User: The target is a pentapeptide repeat-containing protein from Nostocaceae: MQNLSNQPVKSAHELKRKYEAGERDFRAAELSKADLQETYLEGVDLSGANLDAAKLSKADLSGANLSGVYLRKANLRGANLSGADLFKDKLVGADLSEADLRGADLRGANLNGANLNAAKYDSYTVFPEDFDPISAKMMQLEE

The starting antibody Fv is: VH: QITLKESGPTLVKPTQTLTLTCTFSGFSAEQYIIGISWIRQPPGKALEWLASIRLQYGDFYNPSLKSRLTVTKDTSKNQVVLTMTNMDPVDTATYYCARTIHRVFDYWGQGTLVTVSS VL: DIQMTQSPSSLSTSVGDRVTITCRASQDIEKYLAWYQQKPGKAPKLLIYDATKLQSGVASRFSGSGSGTDFTFTISSLQPEDVATYFCQQIDTYPTTFGQGTKLEIK

Co-folded model of the target and the binder:
Amino acid sequence: MQNLSNQPVKSAHELKRKYEAGERDFRAAELSKADLQETYLEGVDLSGANLDAAKLSKADLSGANLSGVYLRKANLRGANLSGADLFKDKLVGADLSEADLRGADLRGANLNGANLNAAKYDSYTVFPEDFDPISAKMMQLEE
Amino acid sequence: QITLKESGPTLVKPTQTLTLTCTFSGFSAEQYIIGISWIRQPPGKALEWLASIRLQYGDFYNPSLKSRLTVTKDTSKNQVVLTMTNMDPVDTATYYCARTIHRVFDYWGQGTLVTVSS
Amino acid sequence: DIQMTQSPSSLSTSVGDRVTITCRASQDIEKYLAWYQQKPGKAPKLLIYDATKLQSGVASRFSGSGSGTDFTFTISSLQPEDVATYFCQQIDTYPTTFGQGTKLEIK
């Protein structure tokens, strides 16, 4: 059996190299525990990827498609998730403190045990049913 | 006051490339949550999503057609352009562009019928 | 891809009648469904998103219900201006897919 060119990305290094080469399709990437701190990933498609326990602090994921992504216990402190599609994400225990979630779509996301202290949101941010951003100590911004 | 309008050829021969332009107004191209999508409807059939482009970010495509589709933007002209290669009579349809927010299409153009015939 | 089966394909009723249109998904889409109206000669218009939520500016006679695989769109009292084709869209899974539409006419 031959290795096909469409194999899922399996490391932070491979992801960064392909992103710099202009690739944006990283569906089903296998990036559990990957170190992606401060990484530029604007507009990528990571839908269905495994990023459990990944280090994503201050990463730029603005406009990314993260729908259905596994992000259990991931570190997203200070990440830019503005305009990101977080539809049905698995965010149990994730650290989203100080993240920028303005315009993000969080419908169906599982935020149990997630830390959203000081995360930013606006009138375009859409939350799961029964989620209260005020109780989560998020910061509402105008726009 | 939000408007979108599709423009381009109404008749295309098989194997040719279709180029359609969506010109929009009444909203800012710089708003980070806004995209433009292309949707088509063959006569008597359901609508089919083709592609989307988020005006601040990037584009994505229906997997079944992505080898034939390109969407580009010129936000200074309030335009989004769809290119579809290797047209076939089965691609005869009304083509729409629509403003996209959070997976729904809240404003649509009136559509343009494109006929593909030899 | 998720198939959306819409019924009936056409419907003719009287002003004042309650109108019901159904949409069935080939797999569970929770509540992630939208309804659109397209009047003759006009652009489509979003009426309802997330199965039940009325878009701003849409008349309260329009409503949606359902979850999972079975969804219903209702006009509580049909008005003459409601002559249109109505179609659903699942927004749960890419590619997003549509019902074939229901053409609504007045007797």
């Amino acid at each position: 059996m031959q290795n096909l060119s469409n194999q899922p990305v399996k490391s932070a290094h491979e992801l960064k190299r392909k992103y710099e080469a202009g690739e944006r399709d990283f569906r089903a990437a296998e990036l559990s525990k990957a170190d992606l701190q401060e990484t530029y990933l604007e507009g990528v498609d990571l839908s269905g990827a495994n990023l459990d326990a990944a280090k994503l602090s201050k990463a730029d994921l603005s406009g990314a498609n993260l729908s259905g992504v596994y992000l259990r216990k991931a570190n997203l402190r200070g990440a830019n998730l503005s305009g990101a599609d977080l539809f049905k994400d698995k965010l149990v225990g994730a650290d989203l403190s100080e993240a920028d979630l303005r315009g993000a779509d969080l419908r169906g996301a599982n935020l149990n045990g997630a830390n959203l202290n000081a995360a930013k949101y606006d009138s375009y941010t859409v939350f799961p049913e029964d989620f209260d951003p005020i109780s989560a100590k998020m910061m509402q911004l105008e726009e | 006051q939000i408007t979108l309008k599709e423009s381009g050829p109404t008749l295309v021969k098989p194997t040719q490339t279709l180029t359609l332009t969506c010109t929009f107004s009444g909203f800012s191209a710089e708003q980070y949550i806004i995209g433009i999508s292309w949707i088509r409807q063959p006569p008597g059939k359901a609508l089919e999503w083709l592609a989307s482009i988020r005006l601040q970010y990037g584009d994505f495509y229906n997997p079944s057609l992505k080898s034939r589709l390109t969407v580009t933007k010129d936000t200074s002209k309030n335009q989004v352009v769809l290119t579809m290669t290797n047209m076939d009579p089965v691609d005869t349809a009304t083509y729409y562009c629509a403003r996209t927010i959070h997976r729904v299409f809240d404003y649509w153009g009136q559509g343009t019928l494109v006929t593909v015939s030899s | 891809d998720i198939q959306m089966t819409q019924s009936p394909s056409s419907l003719s009723t009287s002003v004042g009648d309650r109108v019901t249109i159904t949409c069935r998904a080939s797999q569970d889409i929770e509540k992630y469904l939208a309804w659109y109206q397209q009047k003759p000669g006009k652009a489509p218009k979003l009426l309802i998103y997330d199965a039940t939520k009325l878009q701003s500016g849409v008349a309260s006679r329009f409503s949606g219900s359902g979850s999972g695989t079975d969804f219903t769109f209702t006009i509580s009292s049909l008005q003459p201006e409601d002559v249109a084709t109505y179609f659903c869209q699942q927004i749960d899974t890419y590619p997003t897919t549509f019902g074939q539409g229901t053409k609504l006419e007045i007797k």

Where do they meet?

Expert: On target loops that combine glycines (Gly63, Gly83, Gly103), aromatics (Phe87, Tyr124) and charged residues (Asp85, Lys88, Arg107). Numbering runs sequentially along each chain, not by an antibody scheme. Every structure and binding effect described here is computed, not measured.

User: What happens in the first trial, heavy-chain R54K with light-chain T52N?

Expert: Heavy-chain Arg54 lies against target Gly63 and hydrogen-bonds to its backbone, while light-chain Thr52 has no lasting target contact. The pair is predicted to boost binding and becomes the template, the best design so far, on which further substitutions are made. Lys54 bonds to the backbones of both target Gly63 and Gly83, whereas Asn52 stays unengaged. Lysine is thus the likelier contributor, though neither substitution is tested alone.

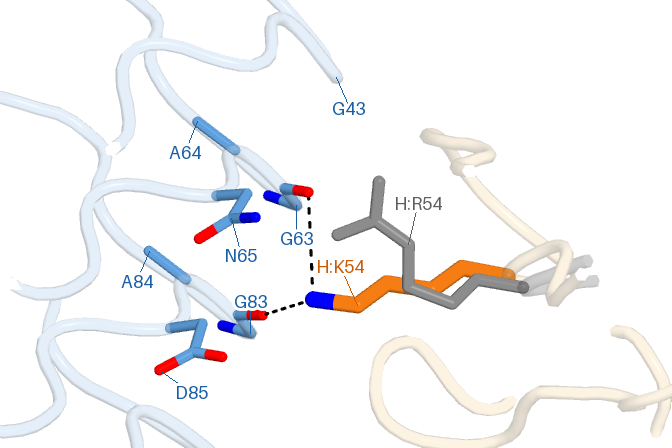
Heavy-chain R54K near target Gly63 and Gly83, with the old side chain gray, the new one orange and target residues blue. Dashes in these pictures mark polar contacts in a single prediction; the text follows the consensus of the predictions, so the two can differ.

User: What about heavy-chain Q31L?

Expert: Gln31, in CDR-H1, only grazes target Tyr124. Predicted binding is essentially unchanged, so the template stays. Leucine rests more fully against that ring, and other heavy-chain residues gain contacts with the target's glycines, but these additions bring no evident benefit.

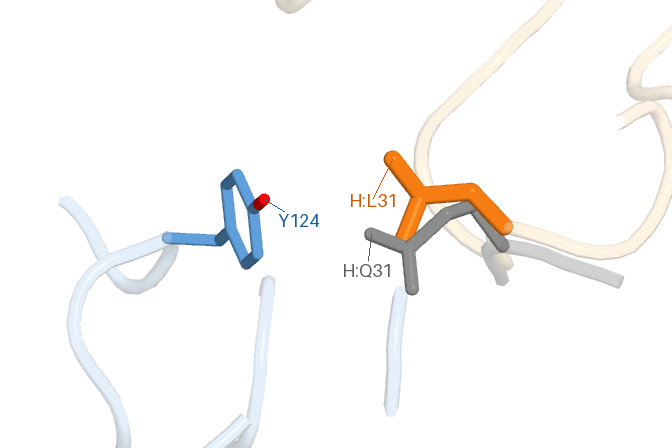
Heavy-chain Q31L beside target Tyr124.

User: And heavy-chain R103Y?

Expert: Arg103, in CDR-H3, forms a salt bridge with target Asp85 and leans on Phe87, though it sits near the target's similarly charged Arg107. The substitution is predicted to diminish binding sharply and is dropped. Tyrosine still touches Phe87 and hydrogen-bonds to Asp85, but a neutral hydroxyl is probably a poor replacement for the charge pair. Heavy-chain Tyr32 and Lys54 also each lose a hydrogen bond.

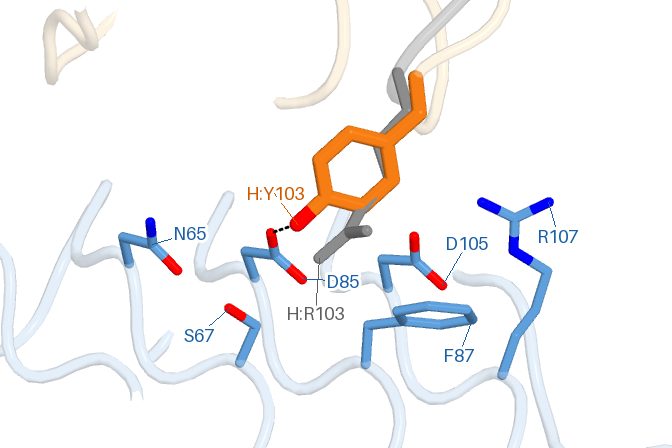
Heavy-chain R103Y with target Asp85, Phe87 and Arg107.

User: What does light-chain E30D do?

Expert: Glu30, in CDR-L1, makes a salt bridge to target Lys88. Modelled binding holds about level, and the template keeps glutamate. The shorter aspartate loses the bridge, which may matter little because light-chain Asp92 also pairs with that lysine.

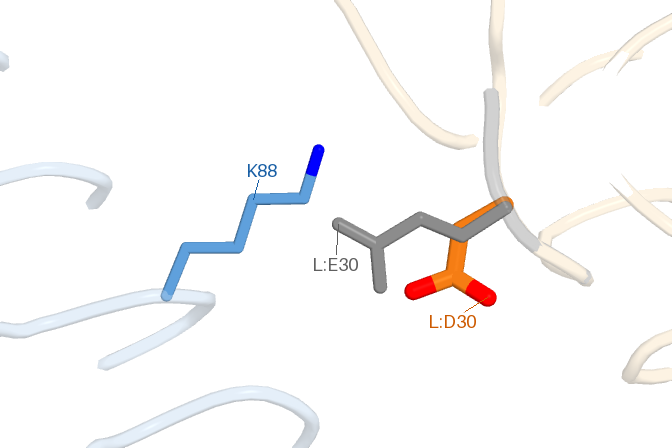
Light-chain E30D beside target Lys88.

User: How does heavy-chain Y32P fare?

Expert: This CDR-H1 tyrosine lies against target Arg102 and Gly103 and hydrogen-bonds to Asp122. Proline is predicted to boost binding and joins the template. It trades those contacts for one with target Ser82, while heavy-chain Gln31 settles against target Tyr124 and heavy-chain Ile33 against Gly83. Proline's restricted backbone may favor a loop shape that fits this surface.

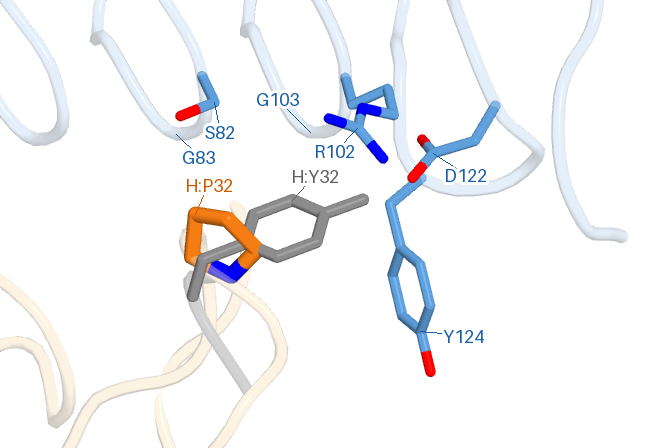
Heavy-chain Y32P with target Ser82, Arg102, Gly103 and Asp122.

User: What about heavy-chain Y57G?

Expert: Tyr57, in CDR-H2, rests on target Glu42 and Ser62. Removing its side chain is predicted to diminish binding, so tyrosine stays. Glycine merely brushes target Gly43 and Gly63, and heavy-chain Lys54 loses its bond to Gly63. The ring probably supplies useful contact area.

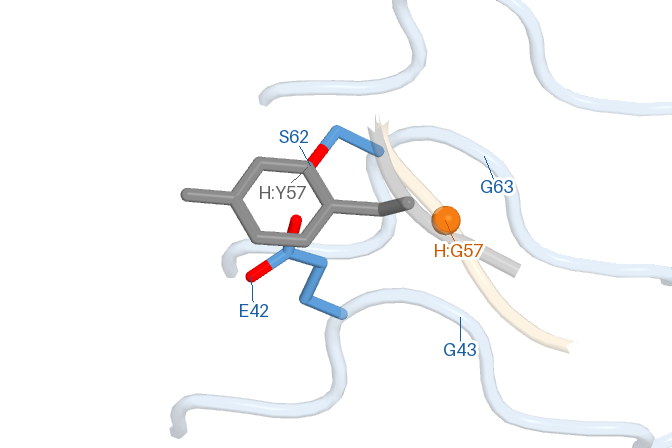
Heavy-chain Y57G with target Glu42, Gly43, Ser62 and Gly63.

User: And heavy-chain I33L?

Expert: Ile33, in CDR-H1, touches target Gly83, Gly103 and Tyr124. Leucine is predicted to diminish binding greatly and is not kept. It retains the latter two contacts but loses Gly83, and heavy-chain Gln31 slips off Tyr124. Moving the side chain's branch point may disturb the loop's fit, although these modest changes hardly explain so large an effect.

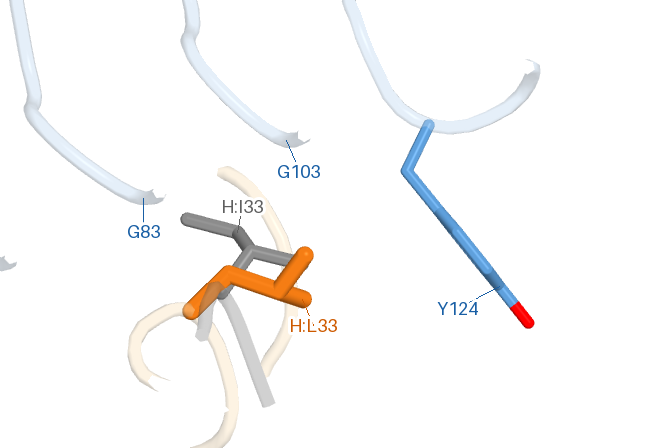
Heavy-chain I33L with target Gly83, Gly103 and Tyr124.

User: What comes of heavy-chain Y57T?

Expert: This again replaces the ring lying on target Glu42 and Ser62. The substitution is predicted to diminish binding, leaving the template as it is. Threonine reaches target Glu42 and Gly63 but not Ser62, suggesting that a small branched side chain cannot cover the patch as a ring does.

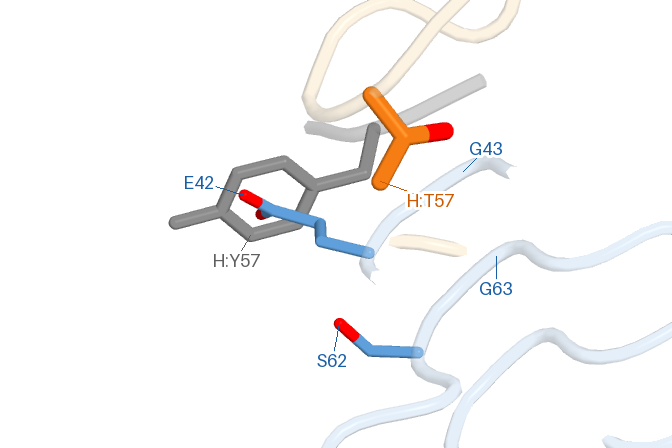
Heavy-chain Y57T with target Glu42, Ser62 and Gly63.

User: And heavy-chain P32S?

Expert: Pro32 sits against target Ser82. Serine is predicted to diminish binding, so proline remains. Serine hydrogen-bonds to the backbone of target Gly83, but heavy-chain Ile33 loses its contact there. Loop shape seems to matter more here than a hydrogen bond, which both serine and tyrosine offer.

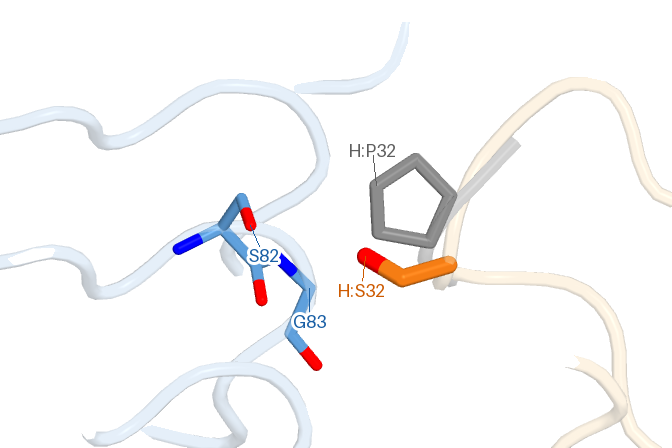
Heavy-chain P32S near target Ser82 and Gly83.

User: What does heavy-chain I33G do?

Expert: It removes the side chain touching target Gly83, Gly103 and Tyr124. This is predicted to boost binding, and glycine enters the template. Gly33 only skims the two target glycines, but heavy-chain Pro32 now meets target Arg102, and heavy-chain Ile34 meets Tyr124. Glycine may let its neighbors settle in a way that isoleucine hinders and leucine hinders more.

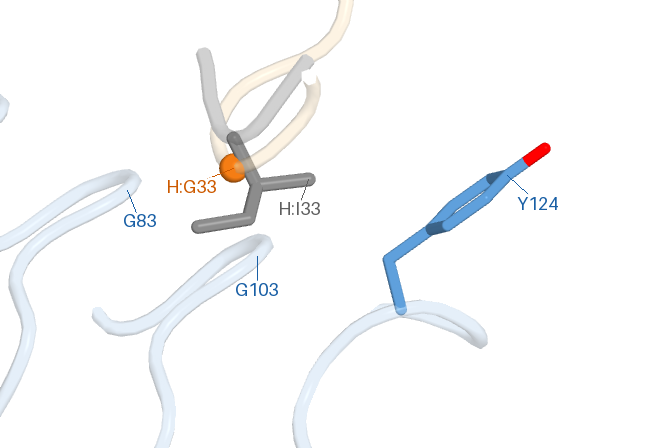
Heavy-chain I33G with target Gly83, Gly103 and Tyr124.

User: How about heavy-chain Y57H?

Expert: Tyr57 still covers target Glu42 and Ser62. Binding is predicted to stay much the same, and the template retains tyrosine. Histidine touches both residues too, so a flat ring is probably what glycine and threonine lack.

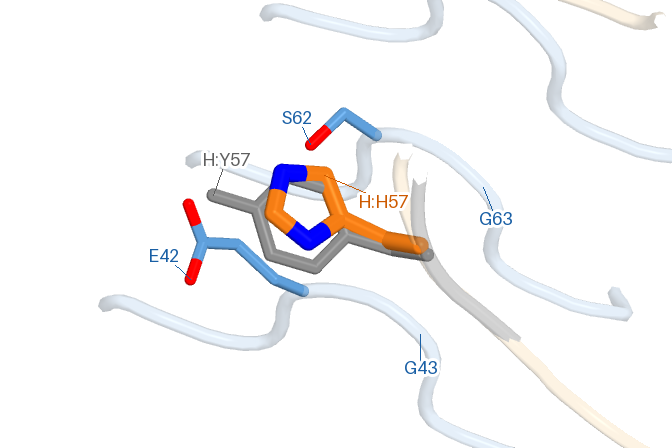
Heavy-chain Y57H near target Glu42 and Ser62.

User: What happens with light-chain Y32E and I91D together?

Expert: Tyr32, in CDR-L1, contacts target Phe87, Lys88 and Arg107 and hydrogen-bonds to the Gly108 backbone. Ile91, in CDR-L3, just grazes Phe87 and Arg107. The pair is predicted to diminish binding severely and is discarded. Both acids form salt bridges with target Arg107, and Glu32 keeps Phe87 but loses Lys88 and Gly108. Light-chain Asp50 already pairs with that arginine, so crowded negative charge may compound the loss of the ring. This trial cannot separate the two substitutions.

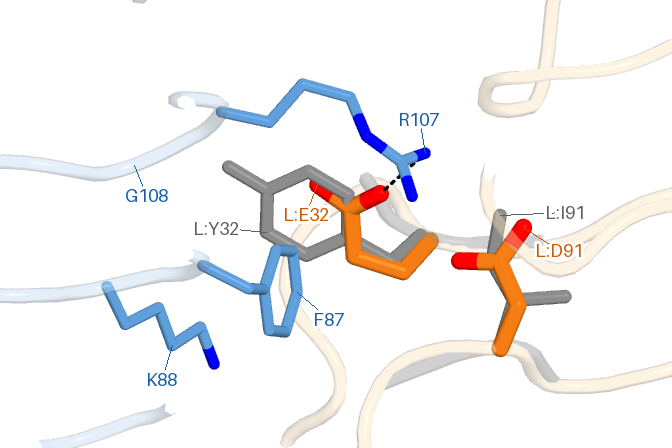
Light-chain Y32E and I91D with target Phe87, Lys88, Arg107 and Gly108.

User: And light-chain Y32F?

Expert: This removes the hydroxyl from the same tyrosine, which meets target Phe87, Lys88, Arg107 and Gly108. Predicted binding hardly moves, and the template is unchanged. Phenylalanine keeps only Phe87 and Lys88, suggesting that ring contact with those two is what counts.

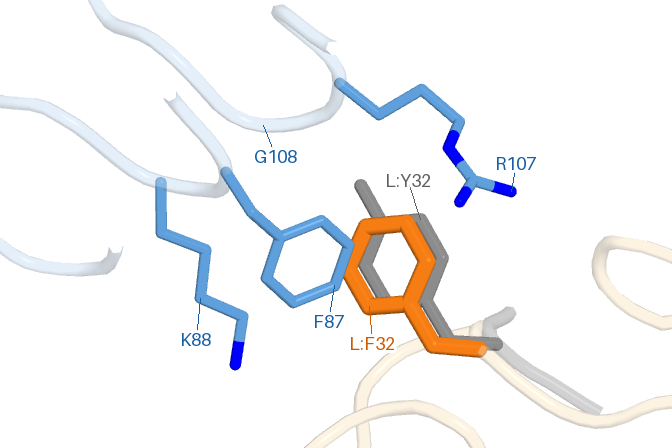
Light-chain Y32F with target Phe87, Lys88, Arg107 and Gly108.

User: What about light-chain Y32R?

Expert: Here the ring against target Phe87, Lys88 and Arg107 gives way to a positive side chain. That is predicted to diminish binding, so tyrosine stays. Arginine still touches Phe87 and Lys88 but places like charge beside the lysine, whose salt bridge with light-chain Glu30 disappears. Repulsion and the missing ring are plausible causes.

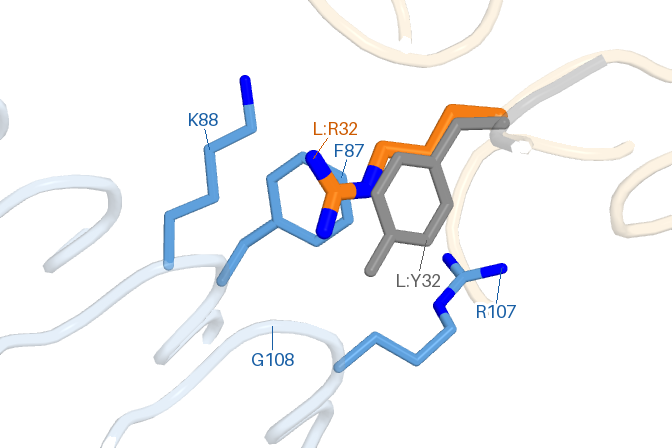
Light-chain Y32R near target Phe87 and Lys88.

User: Which design ranks highest overall?

Expert: The one carrying heavy-chain Y32P, I33G and R54K with light-chain T52N. The combination is predicted to boost binding greatly over the start, and its interface is modelled with confidence.

Its sequence is: VH: QITLKESGPTLVKPTQTLTLTCTFSGFSAEQPGIGISWIRQPPGKALEWLASIKLQYGDFYNPSLKSRLTVTKDTSKNQVVLTMTNMDPVDTATYYCARTIHRVFDYWGQGTLVTVSS VL: DIQMTQSPSSLSTSVGDRVTITCRASQDIEKYLAWYQQKPGKAPKLLIYDANKLQSGVASRFSGSGSGTDFTFTISSLQPEDVATYFCQQIDTYPTTFGQGTKLEIK

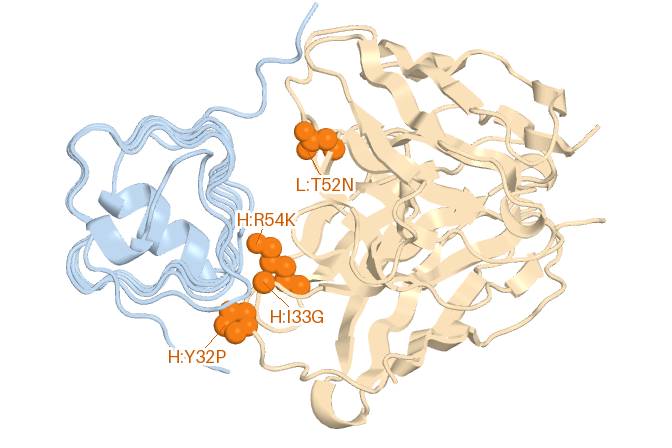
The whole complex, with the target pale blue, the binder pale orange and side chains that differ from the start as orange spheres.

User: What does this target want from a binder?

Expert: On the heavy chain, the predictions favor arginine at 103 for target Asp85, and a ring at 57, tyrosine or histidine, over target Glu42 and Ser62. They prefer proline at 32 and glycine at 33, apparently for loop shape, and probably lysine at 54 for the target's glycine backbones. On the light chain, they favor tyrosine or phenylalanine at 32 against target Phe87 and Lys88. Heavy-chain His102 and light-chain Asp50 and Asp92 also engage the target, but no trial varies them.

The predictions argue against tyrosine at heavy-chain 103, leucine at 33, serine at 32 and small residues at 57. On the light chain, they disfavor arginine at 32, or acids at both 32 and 91, despite the salt bridges those acids add.